Antibody Fv design against a YCII-related domain-containing protein

An arginine on one of the target's helices offered a binder both a positive charge to pair with and a long aliphatic stem to lean on. It belonged to a YCII-related domain-containing protein from Pseudomonadota, and the binder was an antibody Fv. All structures and outcomes here were computed by a predictive model, and none was measured at the bench.

Target sequence: MQKYVLVYRGHPDFENREEGANHMEAWRAWSAGLGDHMVDPGMPVSAVHRINPNRSVTAGDPSDPLAGVTIIQAESMEQAVELASKCPHLDAGGSMEVAEAMDMEM

Starting Fv: VH: QVQLQQSGAELVRPGTSVKVSCKASGYSFLMYDIQWIKQRPGQGLEWIGVILPMYDLTDYNANFKGKATLTADKSSSIVYMQLSSLTSDDSAVYFCARMVIGKDGASHYWGQGTTLTVSS VL: DVVMTQTPLSLPVSLGDQASISCSSSQSLLDDDGDDLLHWYLQKPGQSPKLLIYKASNRDSGVPDRFSGSGSGTYFTLKISRVEAEDLGVYFCSQDRYSPITFGGGTKLEIK

Here is the predicted structure of the unmutated complex.
Amino acid sequence: MQKYVLVYRGHPDFENREEGANHMEAWRAWSAGLGDHMVDPGMPVSAVHRINPNRSVTAGDPSDPLAGVTIIQAESMEQAVELASKCPHLDAGGSMEVAEAMDMEM
Amino acid sequence: QVQLQQSGAELVRPGTSVKVSCKASGYSFLMYDIQWIKQRPGQGLEWIGVILPMYDLTDYNANFKGKATLTADKSSSIVYMQLSSLTSDDSAVYFCARMVIGKDGASHYWGQGTTLTVSS
Amino acid sequence: DVVMTQTPLSLPVSLGDQASISCSSSQSLLDDDGDDLLHWYLQKPGQSPKLLIYKASNRDSGVPDRFSGSGSGTYFTLKISRVEAEDLGVYFCSQDRYSPITFGGGTKLEIK
Repeated sequence: MQKYVLVYRGHPDFENREEGANHMEAWRAWSAGLGDHMVDPGMPVSAVHRINPNRSVTAGDPSDPLAGVTIIQAESMEQAVELASKCPHLDAGGSMEVAEAMDMEM
Repeated sequence: QVQLQQSGAELVRPGTSVKVSCKASGYSFLMYDIQWIKQRPGQGLEWIGVILPMYDLTDYNANFKGKATLTADKSSSIVYMQLSSLTSDDSAVYFCARMVIGKDGASHYWGQGTTLTVSS
Repeated sequence: DVVMTQTPLSLPVSLGDQASISCSSSQSLLDDDGDDLLHWYLQKPGQSPKLLIYKASNRDSGVPDRFSGSGSGTYFTLKISRVEAEDLGVYFCSQDRYSPITFGGGTKLEIK
């Protein structure tokens, strides 16, 4: 199976802890349901810095922030998108990018 | 193995504050709630509150609002409970436990407890 | 707050006896999915509570089959078919259907 990088965009904004906990439960269920497709559940991120070509450091895009990364594997881009389209992050108002990983023999 | 390791016993004076730690290991720390429970001798168990570390979201028993403050250090996988304006009524054993509120709110994993003694 | 009432407060037994502990709640603990959000714990002296039964009737992993839970709604029972020395301690019920989470007052299981 080919690896795909799932990029999470947008931070969820919950009114209370119960909403956040319910979202996390849904994410765990989705993640477990991936089975052999899951390679690395990854990590959420909160602080993003951009290093520009002149080496200056600016903040990341606040209107569509990077919120996390997951690595999965699938038989095709179509399958990878289908798996990602069921992610609860989309229900929380976020968006996702699915990127095909290129093999690098090191 | 899931483990919750709490900080050691505390002997403190009335009117001060104390911070008790609960270090989590063996699971994805950000993915689960941590609750705190108070036990005084002969008085059973009282729920203090819960923190969801991923979003720094908390919920408190009304009896502990203003008394207890729950925070998380995501980089070290530690939850803290700060108790303020201590009195002798705060003398107890305090437990942290991992839980999910809602359909599966039972706690299989507990810290070993931290004894707090508030004495003049 | 949901009040949890346990009976008896103390339950003296001989080894090998059956023991029965009751827990009642001031509100129904049955949720919309048909689960009773009622749990049973055992706490031995100097130890943390140990989960025995979750959602009224499900034994936690590693809990002996002599422990069984039953009941629904507002009344629940924990039974021990043959009490062993390792079963002695204080039993608590708890509910998490409603915030705040509340506990019963405890039942001390002890040898006559």

Numbering runs sequentially along each chain and follows no antibody scheme. The arginine was target R17, in a helical stretch with G20, A21, H23, M24, W27 and R28, beside loops carrying P12, F14, N16 and P41 to P44. The starting Fv met this surface with CDR-H1 and CDR-H2. Each step mutated the best design so far, called the parent.

Step 1 made heavy-chain L52P/I101L. L52, in CDR-H2, rested on target G20, A21 and M24, while I101, in CDR-H3, grazed target E25. The pair was predicted to hurt binding severely, and no reliable pose emerged. Proline may have removed cover from the helix or distorted the loop, though its effect could not be separated from that of I101L.

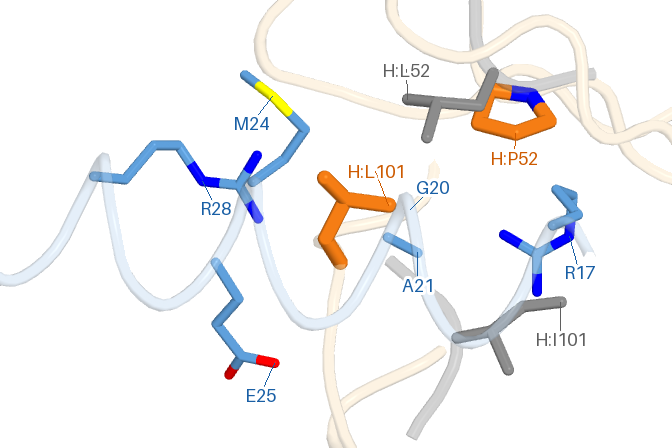
Heavy-chain L52P/I101L overlaid on the parent's pose near target G20, A21, M24 and E25, with old side chains gray, new ones orange and target residues blue. Only one of the repeated predictions is pictured each time, with dashes for its possible hydrogen bonds; the discussion ignores those that don't recur across predictions.

Step 2 tried heavy-chain L57N, replacing a CDR-H2 leucine that lay against target F14, N16 and R17. The variant showed a loss in predicted affinity and could not be placed with confidence. Asparagine is similar in size but polar, which suggested that the phenyl ring and arginine stem preferred a greasy neighbor.

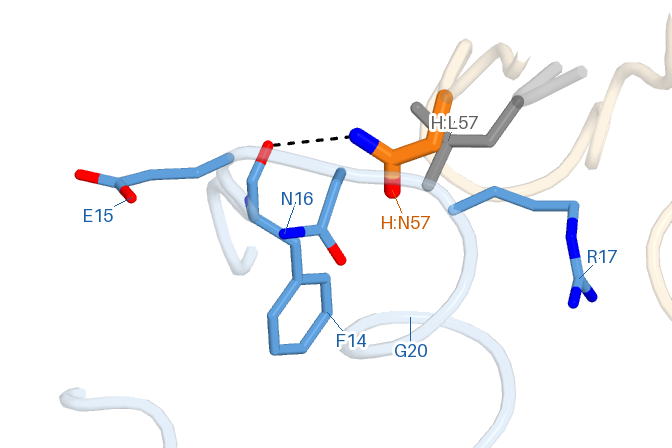
Heavy-chain L57N beside target F14, N16 and R17.

Step 3 changed the same leucine and the next residue, which brushed target R17, with heavy-chain L57D/T58A. Modelled binding came out weaker than for the parent, again without a dependable pose. Any attraction between aspartate and the arginine apparently failed to repay the lost nonpolar surface, although T58A may also have contributed.

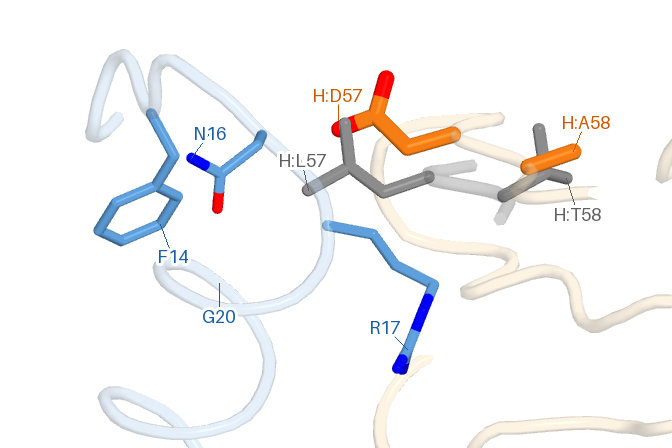
Heavy-chain L57D/T58A beside target F14, N16 and R17.

Step 4 combined heavy-chain D33N/L57R. D33, in CDR-H1, formed a salt bridge with target R17, and L57 flanked that arginine. The combination was predicted to hurt binding badly, and its pose was uncertain. Removing a negative partner while adding a positive charge nearby probably made the Fv a poor host for R17.

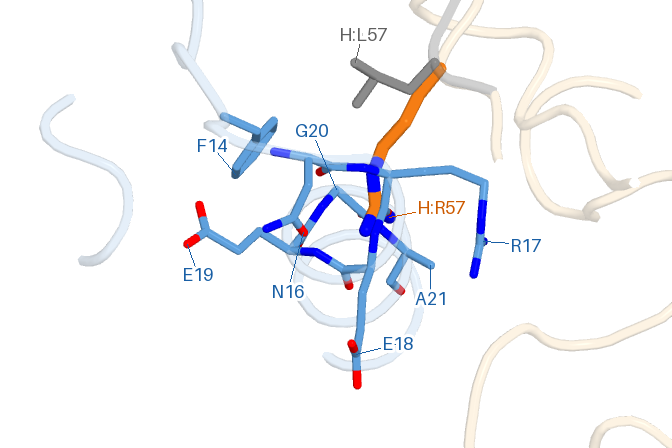
Heavy-chain L57R overlaid on the parent's pose near target F14, N16 and R17.

Step 5 introduced heavy-chain L57M/D59G in CDR-H2, where L57 covered target F14, N16 and R17, and D59 only skimmed R17. Predicted affinity was essentially unchanged. Methionine kept the leucine's contacts and glycine stayed marginal, consistent with position 57 accepting another flexible, nonpolar side chain.

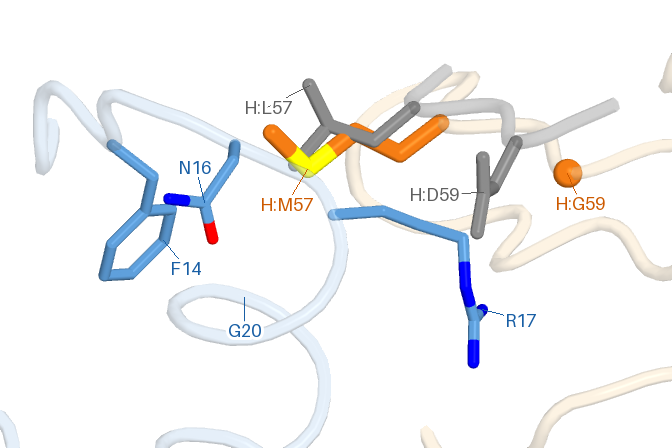
Heavy-chain L57M/D59G near target F14, N16 and R17.

Step 6 shortened a CDR-H2 residue that touched target M24 and P44, through heavy-chain M54V. Computed binding came out about equal to the parent's. Valine reached both partners, so this nonpolar patch did not seem to need methionine's length. The starting design remained the parent.

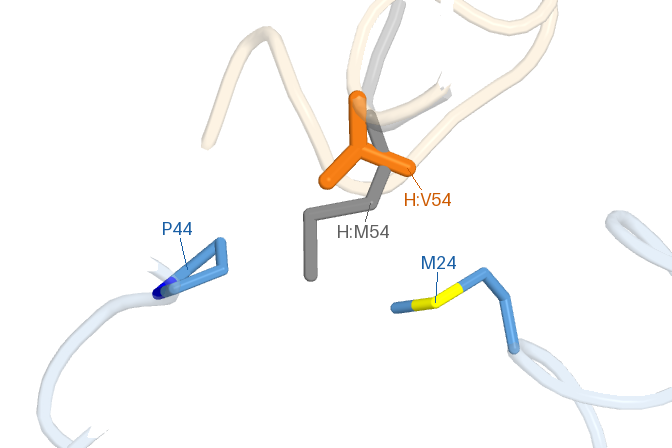
Heavy-chain M54V with target M24 and P44.

Step 7 made heavy-chain S28R/G102T, in CDR-H1 and CDR-H3, where neither original residue had a steady target contact. The pair was predicted to help binding and became the parent. The new arginine lay against target P41 and hydrogen-bonded to the backbone of G42, while threonine just reached target E25. Extending the interface onto that loop was the likelier source of the gain, but neither mutation was tested alone.

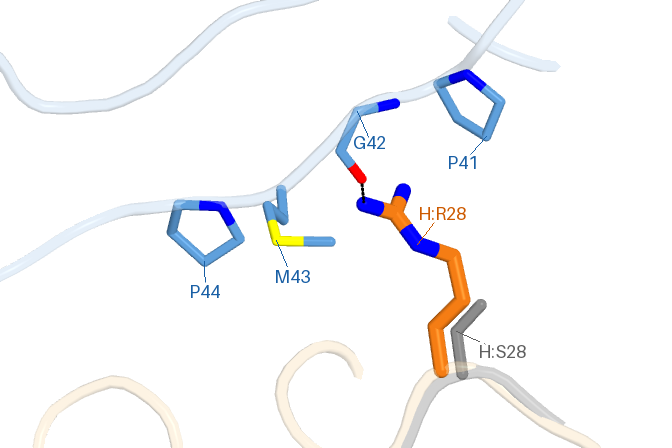
Heavy-chain S28R beside the target loop from P41 to P44.

Step 8 tested heavy-chain Y32N/D59Y. Y32, in CDR-H1, lay against target R28, and D59 now leaned on target R17. The variant lost predicted affinity, and its pose shifted. N32 made only glancing contact with target M24 and R28, while Y59 met N16 and R17. Heavy-chain L30, W47 and Y55 gained contacts with target P44, R17 and H23, respectively. These seemingly did not offset losing the salt bridge from heavy-chain D33, the hydrogen bond to target G42 and the packing of heavy-chain M31 on target M24.

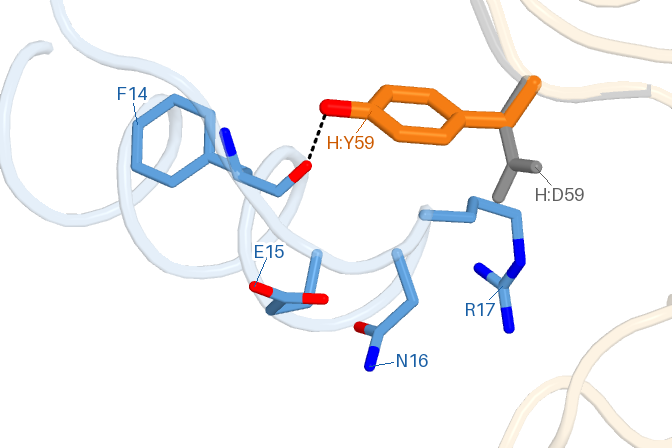
Heavy-chain D59Y near target N16 and R17, with the parent overlaid on the variant's pose.

Step 9 paired heavy-chain Y55F with light-chain S99L. Y55, in CDR-H2, sat on target P12, F14 and M24, and S99, in CDR-L3, had no lasting contact. Modelled binding came out stronger than for the parent, and both mutations were kept. F55 held the tyrosine's contacts and added target G20 and H23, L99 grazed target R17, and heavy-chain L30 settled against target P44. Shedding the hydroxyl may have let the ring sit more snugly in a largely nonpolar patch, though the light-chain mutation could share the credit.

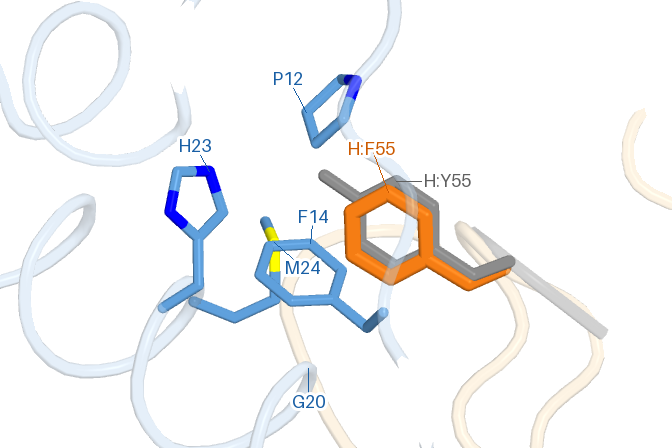
Heavy-chain Y55F among target P12, F14, G20, H23 and M24.

Step 10 made heavy-chain R28N/D33Y, replacing the arginine that reached target P41 and G42 and the aspartate paired with target R17. The mutations were predicted to hurt binding greatly, and no trustworthy pose was found. Asparagine was probably too short to reach the loop, and tyrosine could not supply a salt bridge, so either might have been costly.

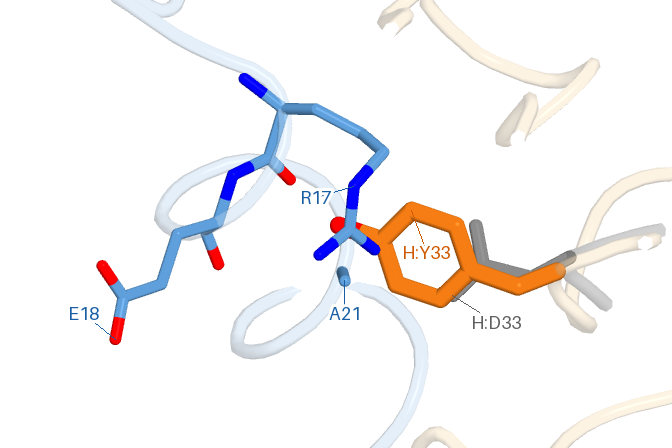
Heavy-chain D33Y overlaid on the parent's pose near target R17, E18 and A21.

Step 11 introduced heavy-chain M31Y/V50W. M31, in CDR-H1, nestled against target M24, W27 and R28 and made a backbone hydrogen bond with R28, while V50, in CDR-H2, touched target R17. The loss in predicted affinity was large. Y31 kept the hydrogen bond and its contacts with M24 and W27 but traded packing on R28 for P44, and W50 still touched R17. Crowding by the rings was possible, but these modest contact changes did not explain so large a drop.

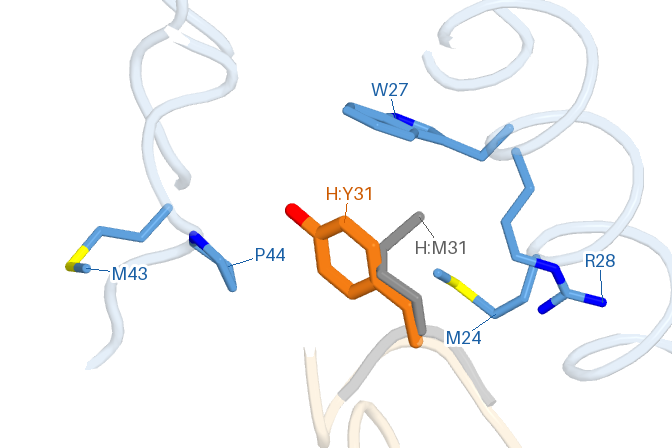
Heavy-chain M31Y near target M24, W27, R28 and P44.

Step 12 made heavy-chain Y32R alone, at the tyrosine lying against target R28. Computed binding came out much weaker than for the parent. The new arginine still touched R28, bringing like charges together. Heavy-chain M31 lost its packing on target W27 and R28, and heavy-chain L52 lost target A21, suggesting that repulsion loosened the neighboring contacts too.

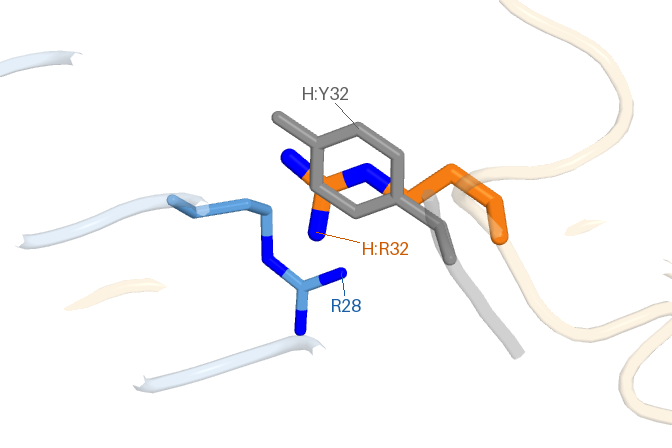
Heavy-chain Y32R next to target R28.

Step 13 tried heavy-chain Y32L/L57M, with Y32 on target R28 and L57 now on target N16 and R17. The pair was predicted to hurt binding sharply. L32 touched target M24 instead of R28, and M57 kept the leucine's partners and added F14. Heavy-chain M31 lost its packing on target R28, and heavy-chain L52 lost target M24. Since L57M had been tolerated in step 5, suspicion fell on Y32L: a flat aromatic ring probably suited the arginine better than a branched aliphatic group.

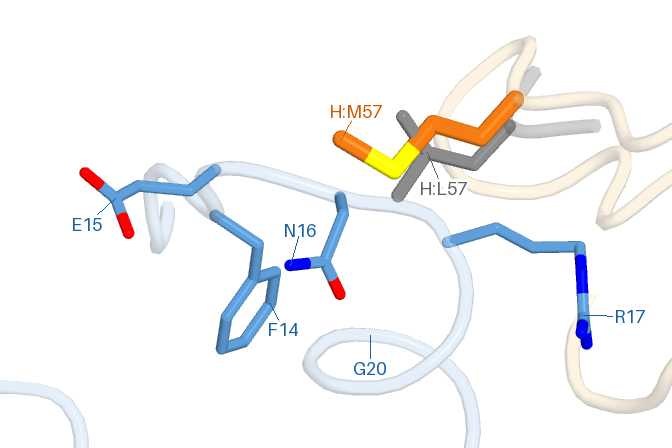
Heavy-chain L57M beside target F14, N16 and R17.

Step 14 enlarged two leucines with heavy-chain L30W/L52F. L30, in CDR-H1, touched target P44, and L52 covered target G20, A21 and M24. Predicted affinity fell steeply, and the model gave no firm pose. Glycine and alanine let a partner approach a helix closely, so a ring at 52 may have lacked room, though the tryptophan could also have been responsible.

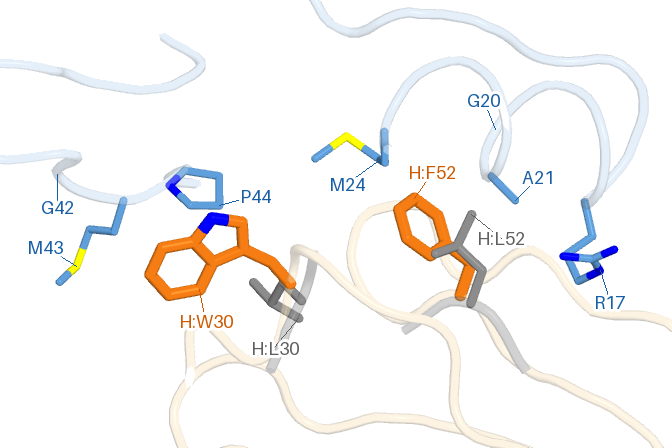
Heavy-chain L30W/L52F near target G20, A21, M24 and P44.

Step 15 combined heavy-chain L57W with light-chain L99W. The first leucine rested on target N16 and R17, and the second just reached R17. Modelled binding came out far weaker than for the parent, with no reliable placement. Two indole rings probably crowded the space around the arginine, despite being hydrophobic.

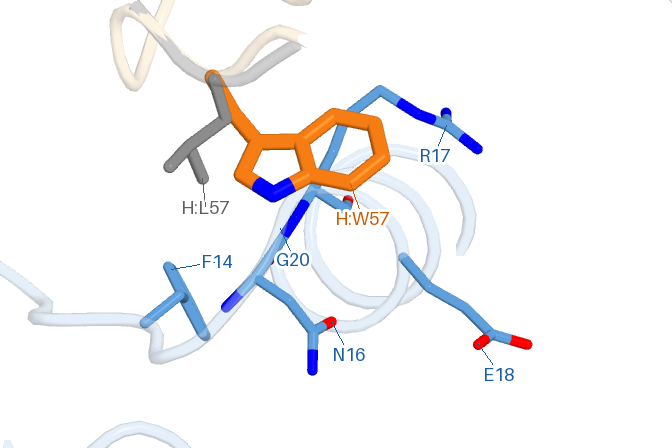
Heavy-chain L57W overlaid on the parent's pose near target F14, N16 and R17.

Step 16 made heavy-chain Y32S/D59K. Y32 lay against target R28, and in this parent D59 both touched target R17 and formed a salt bridge with it. The pair was predicted to hurt binding heavily and left the pose unresolved. Both arginines plausibly suffered, one losing its aromatic partner and the other facing a positive charge in place of a negative one.

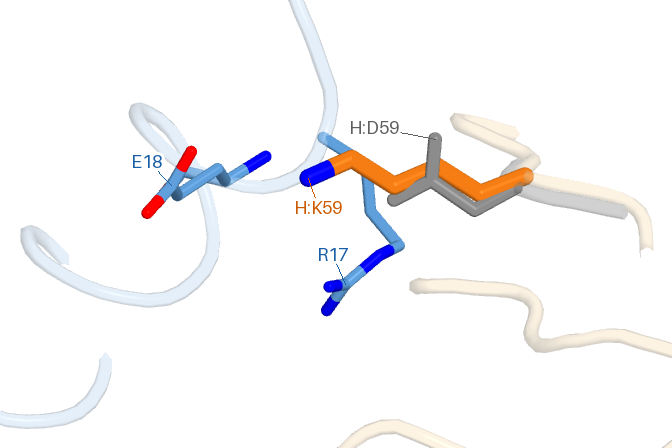
Heavy-chain D59K overlaid on the parent's pose near target R17 and E18.

Step 17 tested heavy-chain D33E, lengthening the CDR-H1 acid that paired with target R17. The variant gained predicted affinity and became the parent. Glutamate kept the salt bridge and also packed against the arginine, although heavy-chain L30 lost target P44 and heavy-chain L52 lost target A21. The extra methylene likely allowed a closer fit to R17 that outweighed those losses.

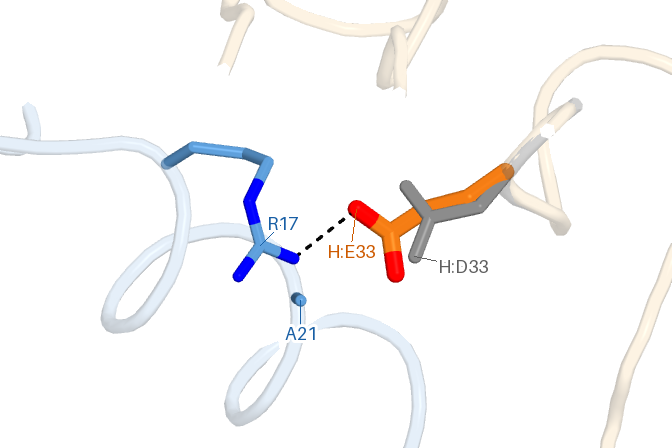
Heavy-chain D33E with target R17 and A21.

Step 18 paired heavy-chain V100N with light-chain L30V. V100, in CDR-H3, brushed target R28, and L30, in CDR-L1, had no steady contact. Computed binding came out about level with the parent's, and the mutations were not kept. N100 remained peripheral and V30 stayed off the interface, which probably explained the tolerance.

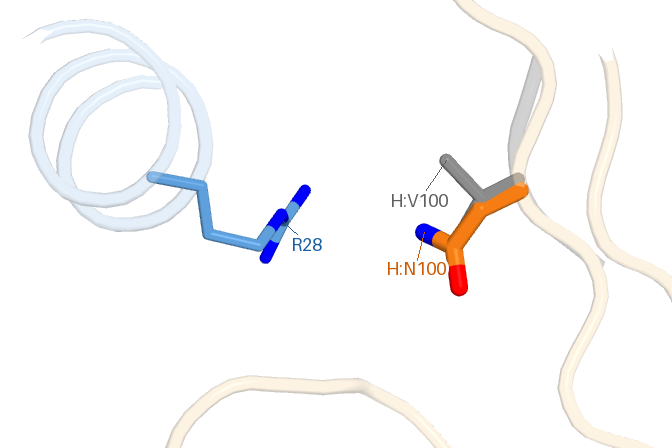
Heavy-chain V100N near target R28.

The best design overall came from step 17 and carried heavy-chain S28R/D33E/Y55F/G102T with light-chain S99L. It was predicted to bind far better than the starting Fv, with a confidently modelled interface.

Final Fv: VH: QVQLQQSGAELVRPGTSVKVSCKASGYRFLMYEIQWIKQRPGQGLEWIGVILPMFDLTDYNANFKGKATLTADKSSSIVYMQLSSLTSDDSAVYFCARMVITKDGASHYWGQGTTLTVSS VL: DVVMTQTPLSLPVSLGDQASISCSSSQSLLDDDGDDLLHWYLQKPGQSPKLLIYKASNRDSGVPDRFSGSGSGTYFTLKISRVEAEDLGVYFCSQDRYLPITFGGGTKLEIK

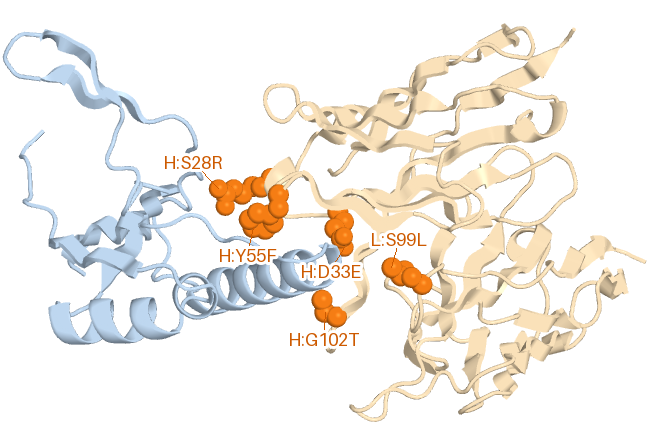
The final complex, with the target pale blue, the Fv pale orange and side chains that differ from the start shown as orange spheres.

The predictions favored an interface carried by CDR-H1 and CDR-H2 and organized around two target arginines. Target R17 was best served by an acid at heavy-chain 33, preferably glutamate, with nonpolar heavy-chain V50 and leucine or methionine at 57 alongside. Heavy-chain D59 added another salt bridge, although glycine had been tolerated there in the starting background. Target R28 favored tyrosine at heavy-chain 32, with heavy-chain M31 supplying a backbone hydrogen bond and reaching target M24 and W27.

The surface around target G20 and M24 suited hydrophobic heavy-chain residues: leucine at 52, methionine or valine at 54, and phenylalanine at 55, which extended to target P12, F14 and H23. Arginine at heavy-chain 28 added a hold on target P41 and G42. The benefits at 28 and 55 were each seen only alongside a second mutation.

The predictions argued against positive charge facing either target arginine, a polar residue at heavy-chain 57, and giving up the tyrosine at 32 or the negative charge at 33. They also disfavored proline at heavy-chain 52 and bulky aromatics at heavy-chain 30, 31, 50, 52 and 57 or light-chain 99, though those were tested only in pairs.